The target is cytochrome c-551 from Staphylococcaceae.

Target sequence: MRTRITVLLFVILLAGCGTTEDRSTVQKETVADSEPGELVYKQTCVGCHGQDLDGRGSSMKDLRHIGSKLSEEDIKNVVINGRRSMPSGLVKDDEELDALVKWLHSHK

Starting minibinder sequence: SSEEEEFFKRMWAPMIKIRDAIRATKKLIKQRPPGSEEARILKIILAILEKILEMMQEMMERMERMMKQRNQ

Here is the predicted structure of the unmutated complex.
């Protein structure tokens, strides 16, 4: 009888702590989804380039493979200077710019 | 369509202004003593601006999803 009560208390504690595994997983997924470059993209670029980086059907705005087409330096120059339809100076903070450029370049 | 692209273009400029206001507000908060009345007021303003930006981002995401579903 006493041994069954002790085991039940341990089982209840473990069952009640199922969130420990979920919390660790959530924290991991949150960090992966909150990369600094991705945050800059969502705040600045998504309106034109799309949530999925696909340019919303415009091949001219498609960024899904930009890291295979342009170097980090080239991407940085486009963001700083803009192009015909793309405004210049959208990301003025150096840390944000660097994070955005690295994040974009990682898309091969 | 061109109507859908116009929606995204017309929403983009206000989103950039809200983003800039958030950044300016965060900078002002850092320049004030922690716990000051000014810092508390600025934190309320910051929360409002962040919510507005979140709502605008959600609107753009919903519009984009609707566009892609119609193209299926």
């Amino acid at each position: 009888m006493r041994t069954r009560i002790t085991v039940l208390l341990f089982v209840i504690l473990l069952a009640g702590c199922g969130t420990t595994e979920d919390r660790s997983t959530v924290q991991k997924e949150t960090v992966a989804d909150s990369e600094p470059g991705e945050l800059v993209y969502k705040q600045t670029c998504v309106g034109c380039h799309g949530q999925d980086l696909d340019g919303r059907g415009s091949s001219m705005k498609d960024l899904r493979h930009i890291g295979s087409k342009l170097s980090e330096e080239d991407i940085k120059n486009v963001v700083i200077n803009g192009r015909r339809s793309m405004p210049s100076g959208l990301v003025k903070d150096d840390e944000e710019l660097d994070a955005l450029v690295k994040w974009l370049h990682s898309h091969k | 369509s061109s109507e859908e692209e116009e929606f995204f273009k017309r929403m983009w400029a206000p989103m950039i202004k809200i983003r800039d206001a958030i950044r300016a507000t965060k900078k002002l908060i850092k320049q004030r003593p922690p716990g000051s009345e000014e810092a508390r007021i600025l934190k309320i303003i910051l929360a409002i601006l962040e919510k507005i930006l979140e709502m605008m981002q959600e609107m753009m995401e919903r519009m984009e999803r609707m566009m892609k579903q119609r193209n299926q």

All structures and binding effects here are predictions drawn from computer models of the interface, not measurements.

What does Glu64Tyr do in the first trial? Glu64, on the binder's second helix, rests against the target's Gly50, Gln51 and Arg56. It hydrogen-bonds to the Gln51 backbone and forms a salt bridge with Arg56, but lies near the similarly charged Asp52 and Asp54.

Result: A large predicted loss, so the starting design remains the current lead. The variant has no reliable placement on the target. An aromatic ring may be too bulky for this closely fitted loop.

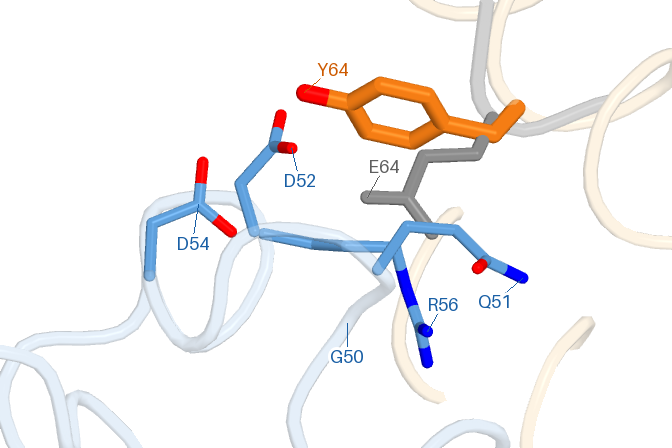
Glu64Tyr overlaid on the starting pose near target Gln51 and Arg56, with the old side chain gray, the new one orange and target residues blue. In every panel, a dashed line is a polar contact in that particular model; only those that persist from model to model count as bonds in the text.

What happens with Glu5Gln and Arg19Gln together, both on the first helix? Glu5 pairs with the target's Arg56. Arg19 lies against target Gln43 and hydrogen-bonds to Thr44 and the Leu90 backbone.

Result: Predicted affinity is much lower, and both mutations are dropped. No dependable pose emerges. Glutamine probably lacks the reach to replace Arg19's hydrogen bonds, though this trial cannot separate the two mutations.

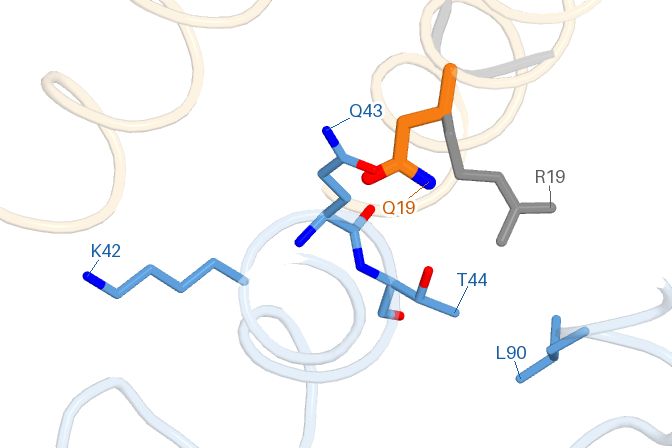
Arg19Gln overlaid on the starting pose, with target Gln43, Thr44 and Leu90.

How does Gln57His fare? Gln57, on the second helix, hydrogen-bonds to the backbone of Lys42 in a target helix.

Result: The modelled interface deteriorates sharply, and Gln57 stays. The binder's position becomes uncertain, perhaps because histidine's rigid ring fits poorly against that helix.

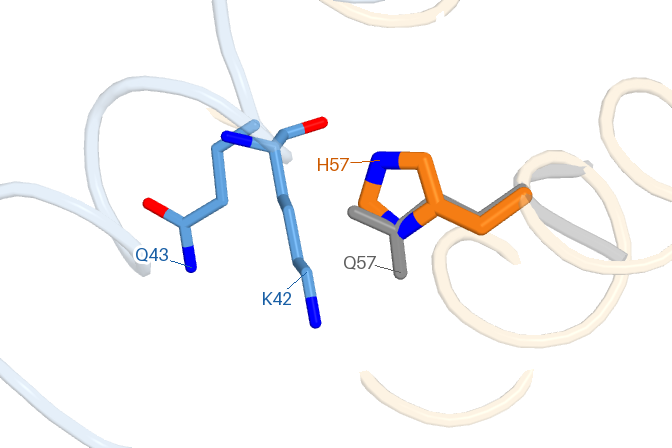
Gln57His overlaid on the starting pose, beside target Lys42 and Gln43.

What about Lys68His? Near the end of the second helix, Lys68 forms salt bridges with the target's Asp52 and Asp54.

Result: This variant is expected to be a far weaker binder and is set aside. It finds no convincing pose. Histidine is shorter than lysine and mostly uncharged at neutral pH, so it is probably a poor partner for the acidic loop.

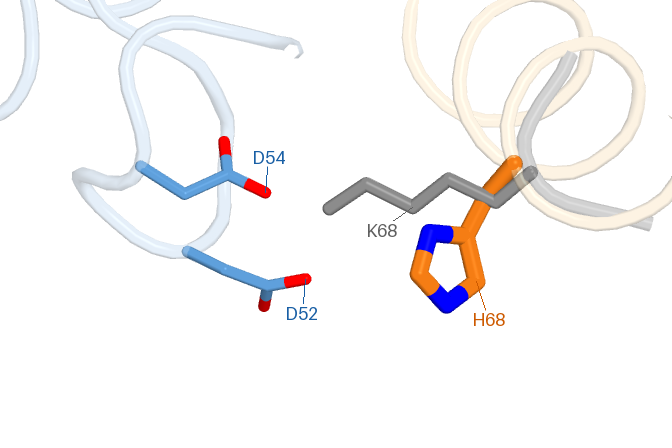
Lys68His overlaid on the starting pose, with target Asp52 and Asp54.

What follows from combining Ile16Leu with Gln57Val? Ile16, on the first helix, sits against target Thr44, while Gln57 has its hydrogen bond to the Lys42 backbone.

Result: A predicted loss, and the current lead is unchanged. The variant cannot be placed with confidence. Altered packing at Thr44 could be responsible, but neither mutation can be singled out from this trial alone.

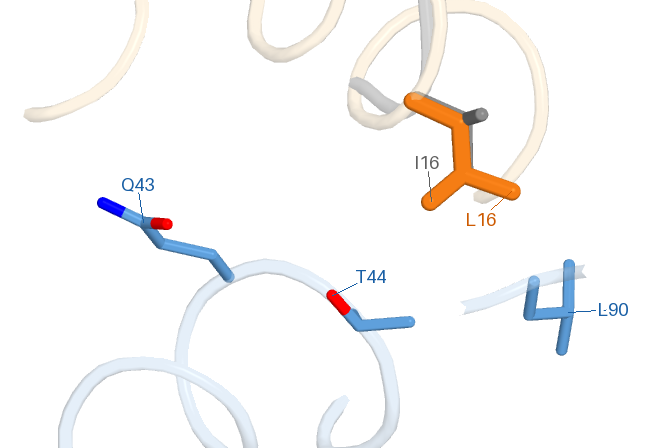
Ile16Leu overlaid on the starting pose, near target Thr44 and Leu90.

What does Arg19Glu do? It reverses the charge of the side chain that touches the target's Gln43, Thr44 and Leu90.

Result: Predicted affinity falls steeply, so Arg19 is retained. No trustworthy pose is found. Glutamate cannot donate arginine's hydrogen bonds, and it may also be repelled by the target's Glu96.

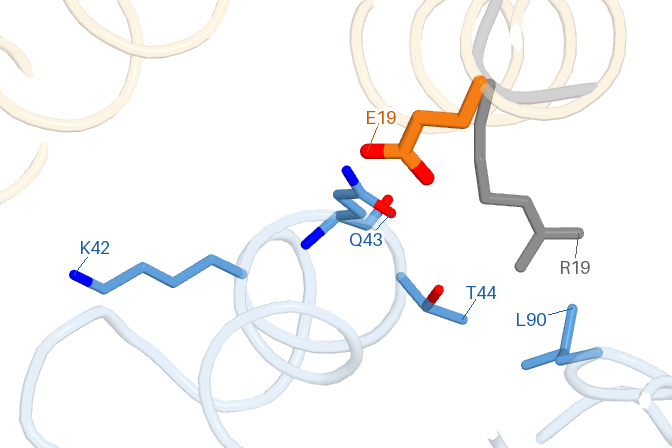
Arg19Glu overlaid on the starting pose, with target Gln43, Thr44 and Leu90.

How do Arg23Tyr and Gln57Val fare as a pair? Arg23, on the first helix, makes a salt bridge with target Glu96, and Gln57 bonds to the Lys42 backbone.

Result: The modelled interface improves, and this design becomes the current lead. Tyr23 lies against the target's Lys92 and Asp93, and Val57 against Lys42 and Gln43. Binder residues Phe8, Met15 and Ile16 gain contacts with target Gly47, Gln43 and Leu90, respectively. Glu5 loses its salt bridge, Glu64 its contact with Gly50, and Arg19 its bond to Leu90, though Arg19 now pairs with Glu96. Broader packing plausibly outweighs the lost polar contacts, but the credit belongs to the two mutations jointly.

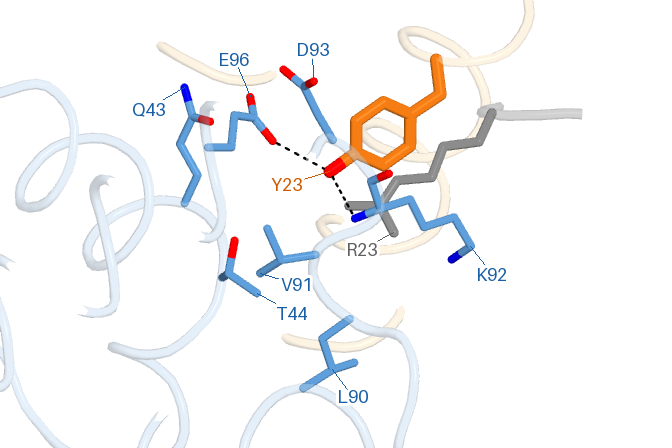
Arg23Tyr with target Lys92, Asp93 and Glu96.

What comes of Arg19Tyr in this design? Arg19 now rests on target Gln43, hydrogen-bonds to Gln43 and Thr44, and has the salt bridge with Glu96.

Result: A large predicted loss, and the mutation is discarded. The model settles on no reliable pose. With glutamine and glutamate also appearing in losing variants, this position seems to need arginine's combination of length, positive charge and hydrogen-bond donors.

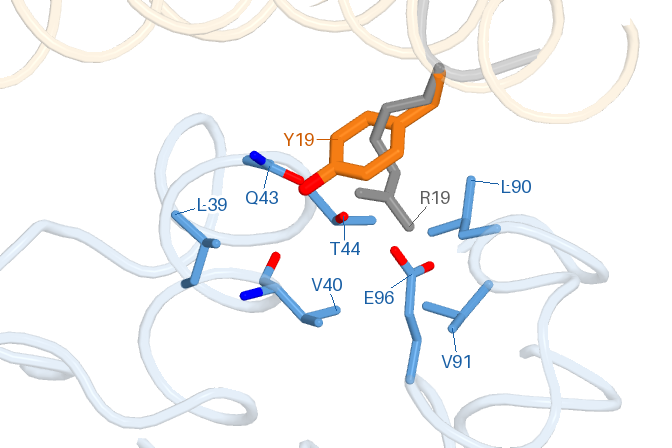
Arg19Tyr overlaid on the current lead's pose, with target Gln43, Thr44 and Glu96.

What is the effect of Glu64Gln, which removes a charge but keeps the shape? Glu64 touches target Gln51, bonds to its backbone, and pairs with Arg56 while sitting near Asp54.

Result: Predicted affinity is essentially unchanged, and the current lead keeps Glu64. Gln64 still touches Gln51 but loses the hydrogen bond and salt bridge. Elsewhere, the binder's Tyr23 reaches target Val91 and its Glu58 reaches Val31, while its Glu61 leaves Gln51. Relief from the repulsion with Asp54 may offset the lost bonds, suggesting that size matters more than charge here.

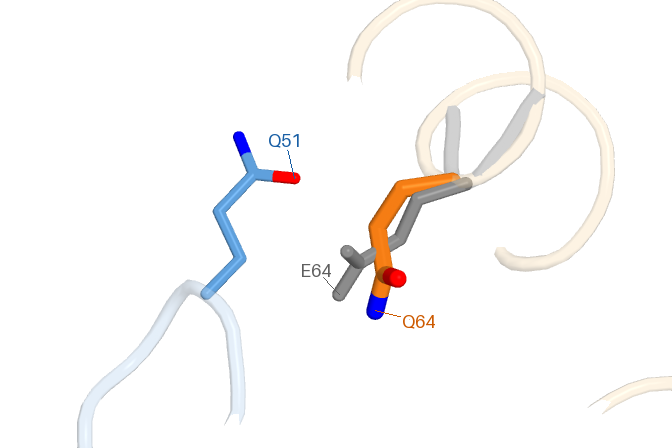
Glu64Gln beside target Gln51, with the earlier binder overlaid on the new pose.

What does Ile16Leu do by itself? In the current lead, Ile16 nestles against the target's Thr44 and Leu90.

Result: The variant is expected to be a weaker binder, so Ile16 stays. Leu16 touches the same residues, and binder Glu64 even regains its contact with Gly50, so the contacts do not explain the loss. Isoleucine's branching may simply fit better. Leu16 could therefore also account for the earlier loss when it accompanied Val57.

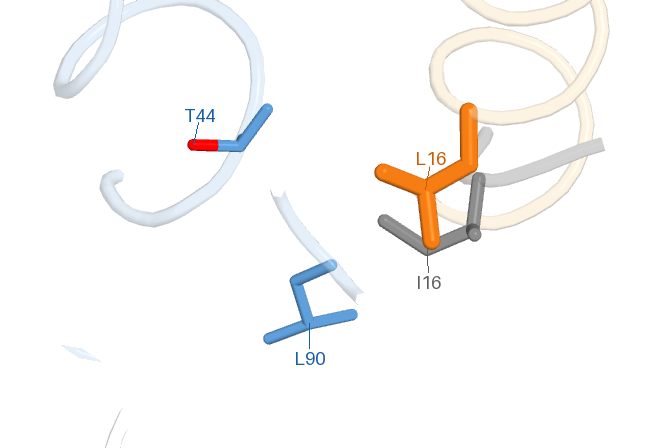
Ile16Leu with target Thr44 and Leu90.

What about Glu5Pro? Glu5, near the start of the first helix, no longer makes any lasting contact with the target.

Result: The modelled interface deteriorates badly, and the mutation is dropped. The binder has no well-defined placement. Lost contacts cannot explain this, but proline lacks a backbone NH and may distort the helix that carries Phe8 and Trp12.

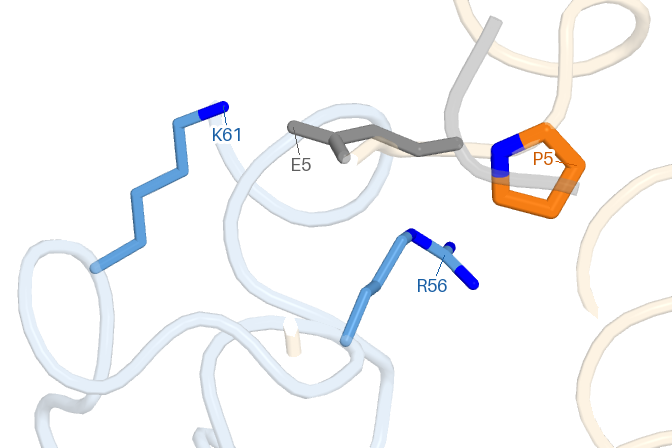
Glu5Pro overlaid on the current lead's pose, with target Arg56 and Lys61.

What happens when Phe8Asp and Ile16Phe are made together? On the first helix, Phe8 covers target Gly47 and Arg56, and Ile16 contacts Thr44 and Leu90.

Result: Predicted affinity is far lower, and neither mutation is kept. The binder shifts, with Asp8 forming a salt bridge to the target's Lys61 and Phe16 touching only Leu90. Binder Trp12 loses its hydrogen bond to the Thr44 backbone and its packing against Pro87 and Leu90. New contacts from Glu5, Trp12 and Glu64 to target Ser85, Cys48 and Gly50, respectively, apparently cannot compensate. Either mutation, or both, may have dislodged this hydrophobic face.

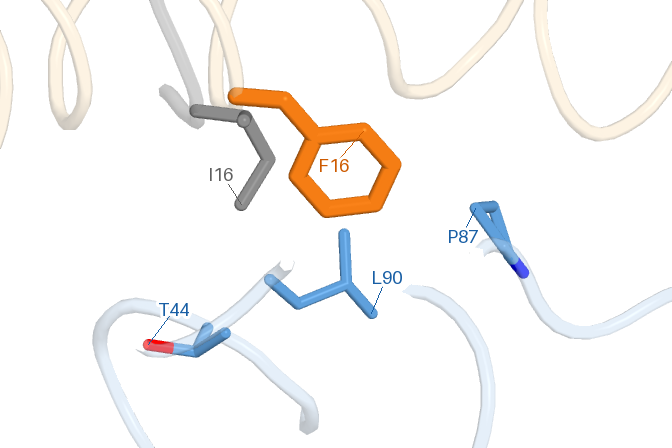
Ile16Phe with target Thr44, Pro87 and Leu90.

How does Met15Glu fare? Met15, on the first helix, leans against the target's Gln43.

Result: A large predicted loss leaves the current lead in place. No credible pose is obtained. Replacing a flexible, nonpolar side chain with a carboxylate probably costs packing and puts a charge where it is poorly solvated.

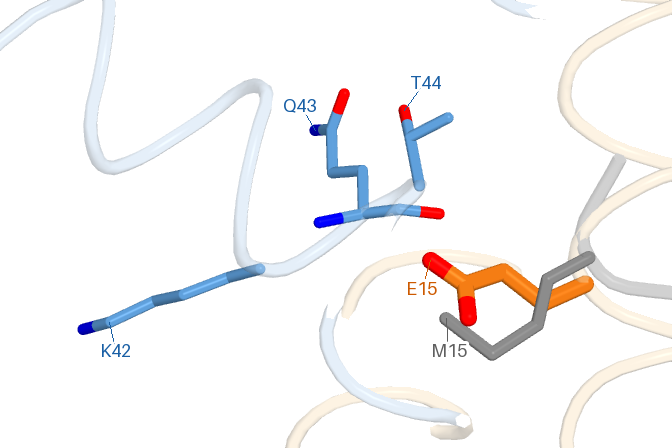
Met15Glu overlaid on the current lead's pose, near target Lys42, Gln43 and Thr44.

What does Glu61Leu bring? The binder's Glu61, on the second helix, forms a salt bridge with target Lys42 and touches Gln51.

Result: A large predicted gain makes this the current lead. Leu61 fits against Lys42, Val46 and Gln51, and its backbone hydrogen-bonds to Gln51. Binder Met60 gains contacts with target Val46 and Gly47, and Glu64 returns to Gly50. Covering Val46 and the nonpolar stem of Lys42 is probably worth more than the salt bridge was.

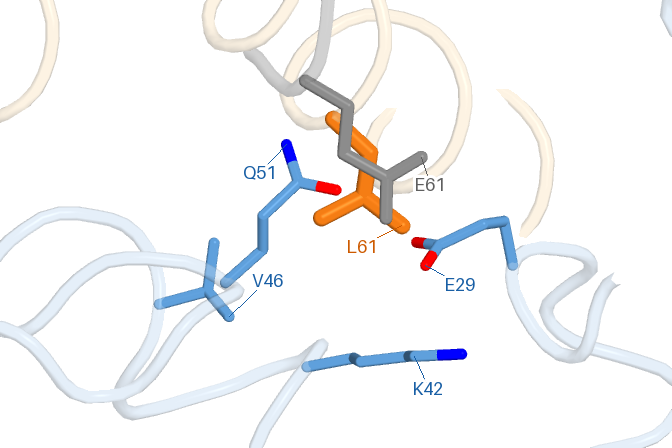
Glu61Leu with target Lys42, Val46 and Gln51.

What does Glu64Tyr do with Leu61 present? Glu64 now lies against target Gly50, Gln51 and Arg56, near Asp54, and hydrogen-bonds to both the backbone and side chain of Gln51.

Result: Again the variant is expected to be a much weaker binder, and Glu64 remains. Its pose is unresolved. Since glutamine was tolerated here, the ring's bulk is a likelier cause than the missing charge.

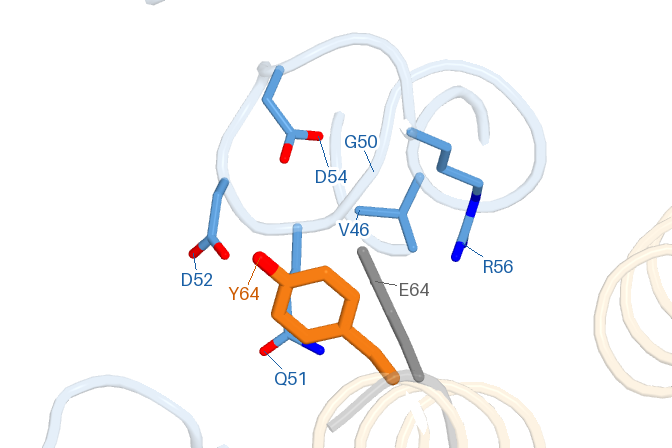
Glu64Tyr overlaid on the current lead's pose, with target Gly50, Gln51, Asp54 and Arg56.

What is the effect of Lys27Gln? Lys27, on the first helix, has no persistent contact with the target.

Result: Predicted affinity is higher, and the mutation joins the current lead. Gln27 makes no persistent contact either, and binder Trp12 loses its contact with target Pro87. The contacts leave this gain unexplained, though an indirect effect of removing a positive charge is possible.

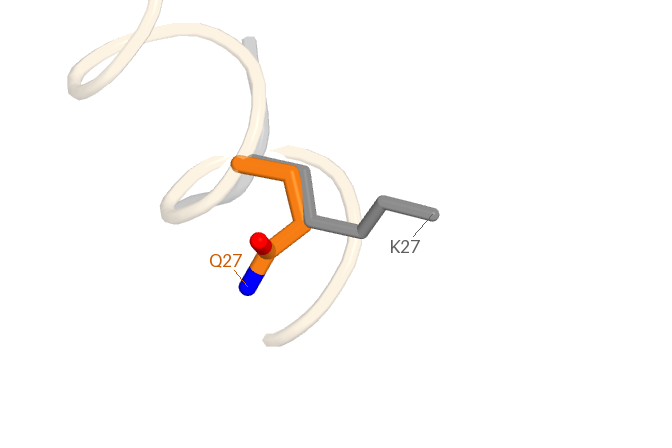
Lys27Gln, with no target residue close enough to be drawn.

That design is the best overall. It carries Arg23Tyr, Lys27Gln, Gln57Val and Glu61Leu, has a confidently modelled interface, and is expected to be a far stronger binder than the starting design.

Final sequence: SSEEEEFFKRMWAPMIKIRDAIYATKQLIKQRPPGSEEARILKIILAILEKILEMMVEMMLRMERMMKQRNQ

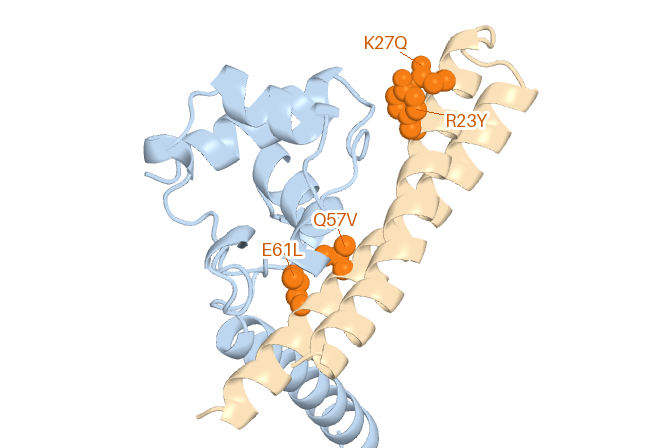
The final complex, with the target pale blue, the binder pale orange and the side chains that differ from the start shown as orange spheres.

What, then, does this target want from a binder? The predictions favor nonpolar packing along the target helix that runs through Lys42 to Gly47. From the binder's second helix, leucine at 61 has the clearest support, alongside Met60 and a compact valine at 57. From the first helix, Phe8, Trp12, Met15 and Ile16 cover the target's Arg56, Gly47, Gln43, Thr44 and Leu90, with isoleucine preferred to leucine at 16. Tyrosine at 23, tested only together with Val57, extends the packing to Lys92 and Asp93.

Around that packing, the predictions favor long, positive side chains in particular places: Arg19 for the target's Gln43, Thr44 and Glu96, and Lys68 for Asp52 and Asp54. Binder position 64 suits a slim polar residue, glutamate or glutamine, against Gln51, and position 27, away from the contacts, does better with glutamine than lysine.

The predictions disfavor histidine at 57 or 68, tyrosine at 19 or 64, glutamate at 15 or 19, proline at 5, and the combination of Asp8 with Phe16. They also suggest that a salt bridge need not be preserved when a well-fitting nonpolar side chain can cover more of the target.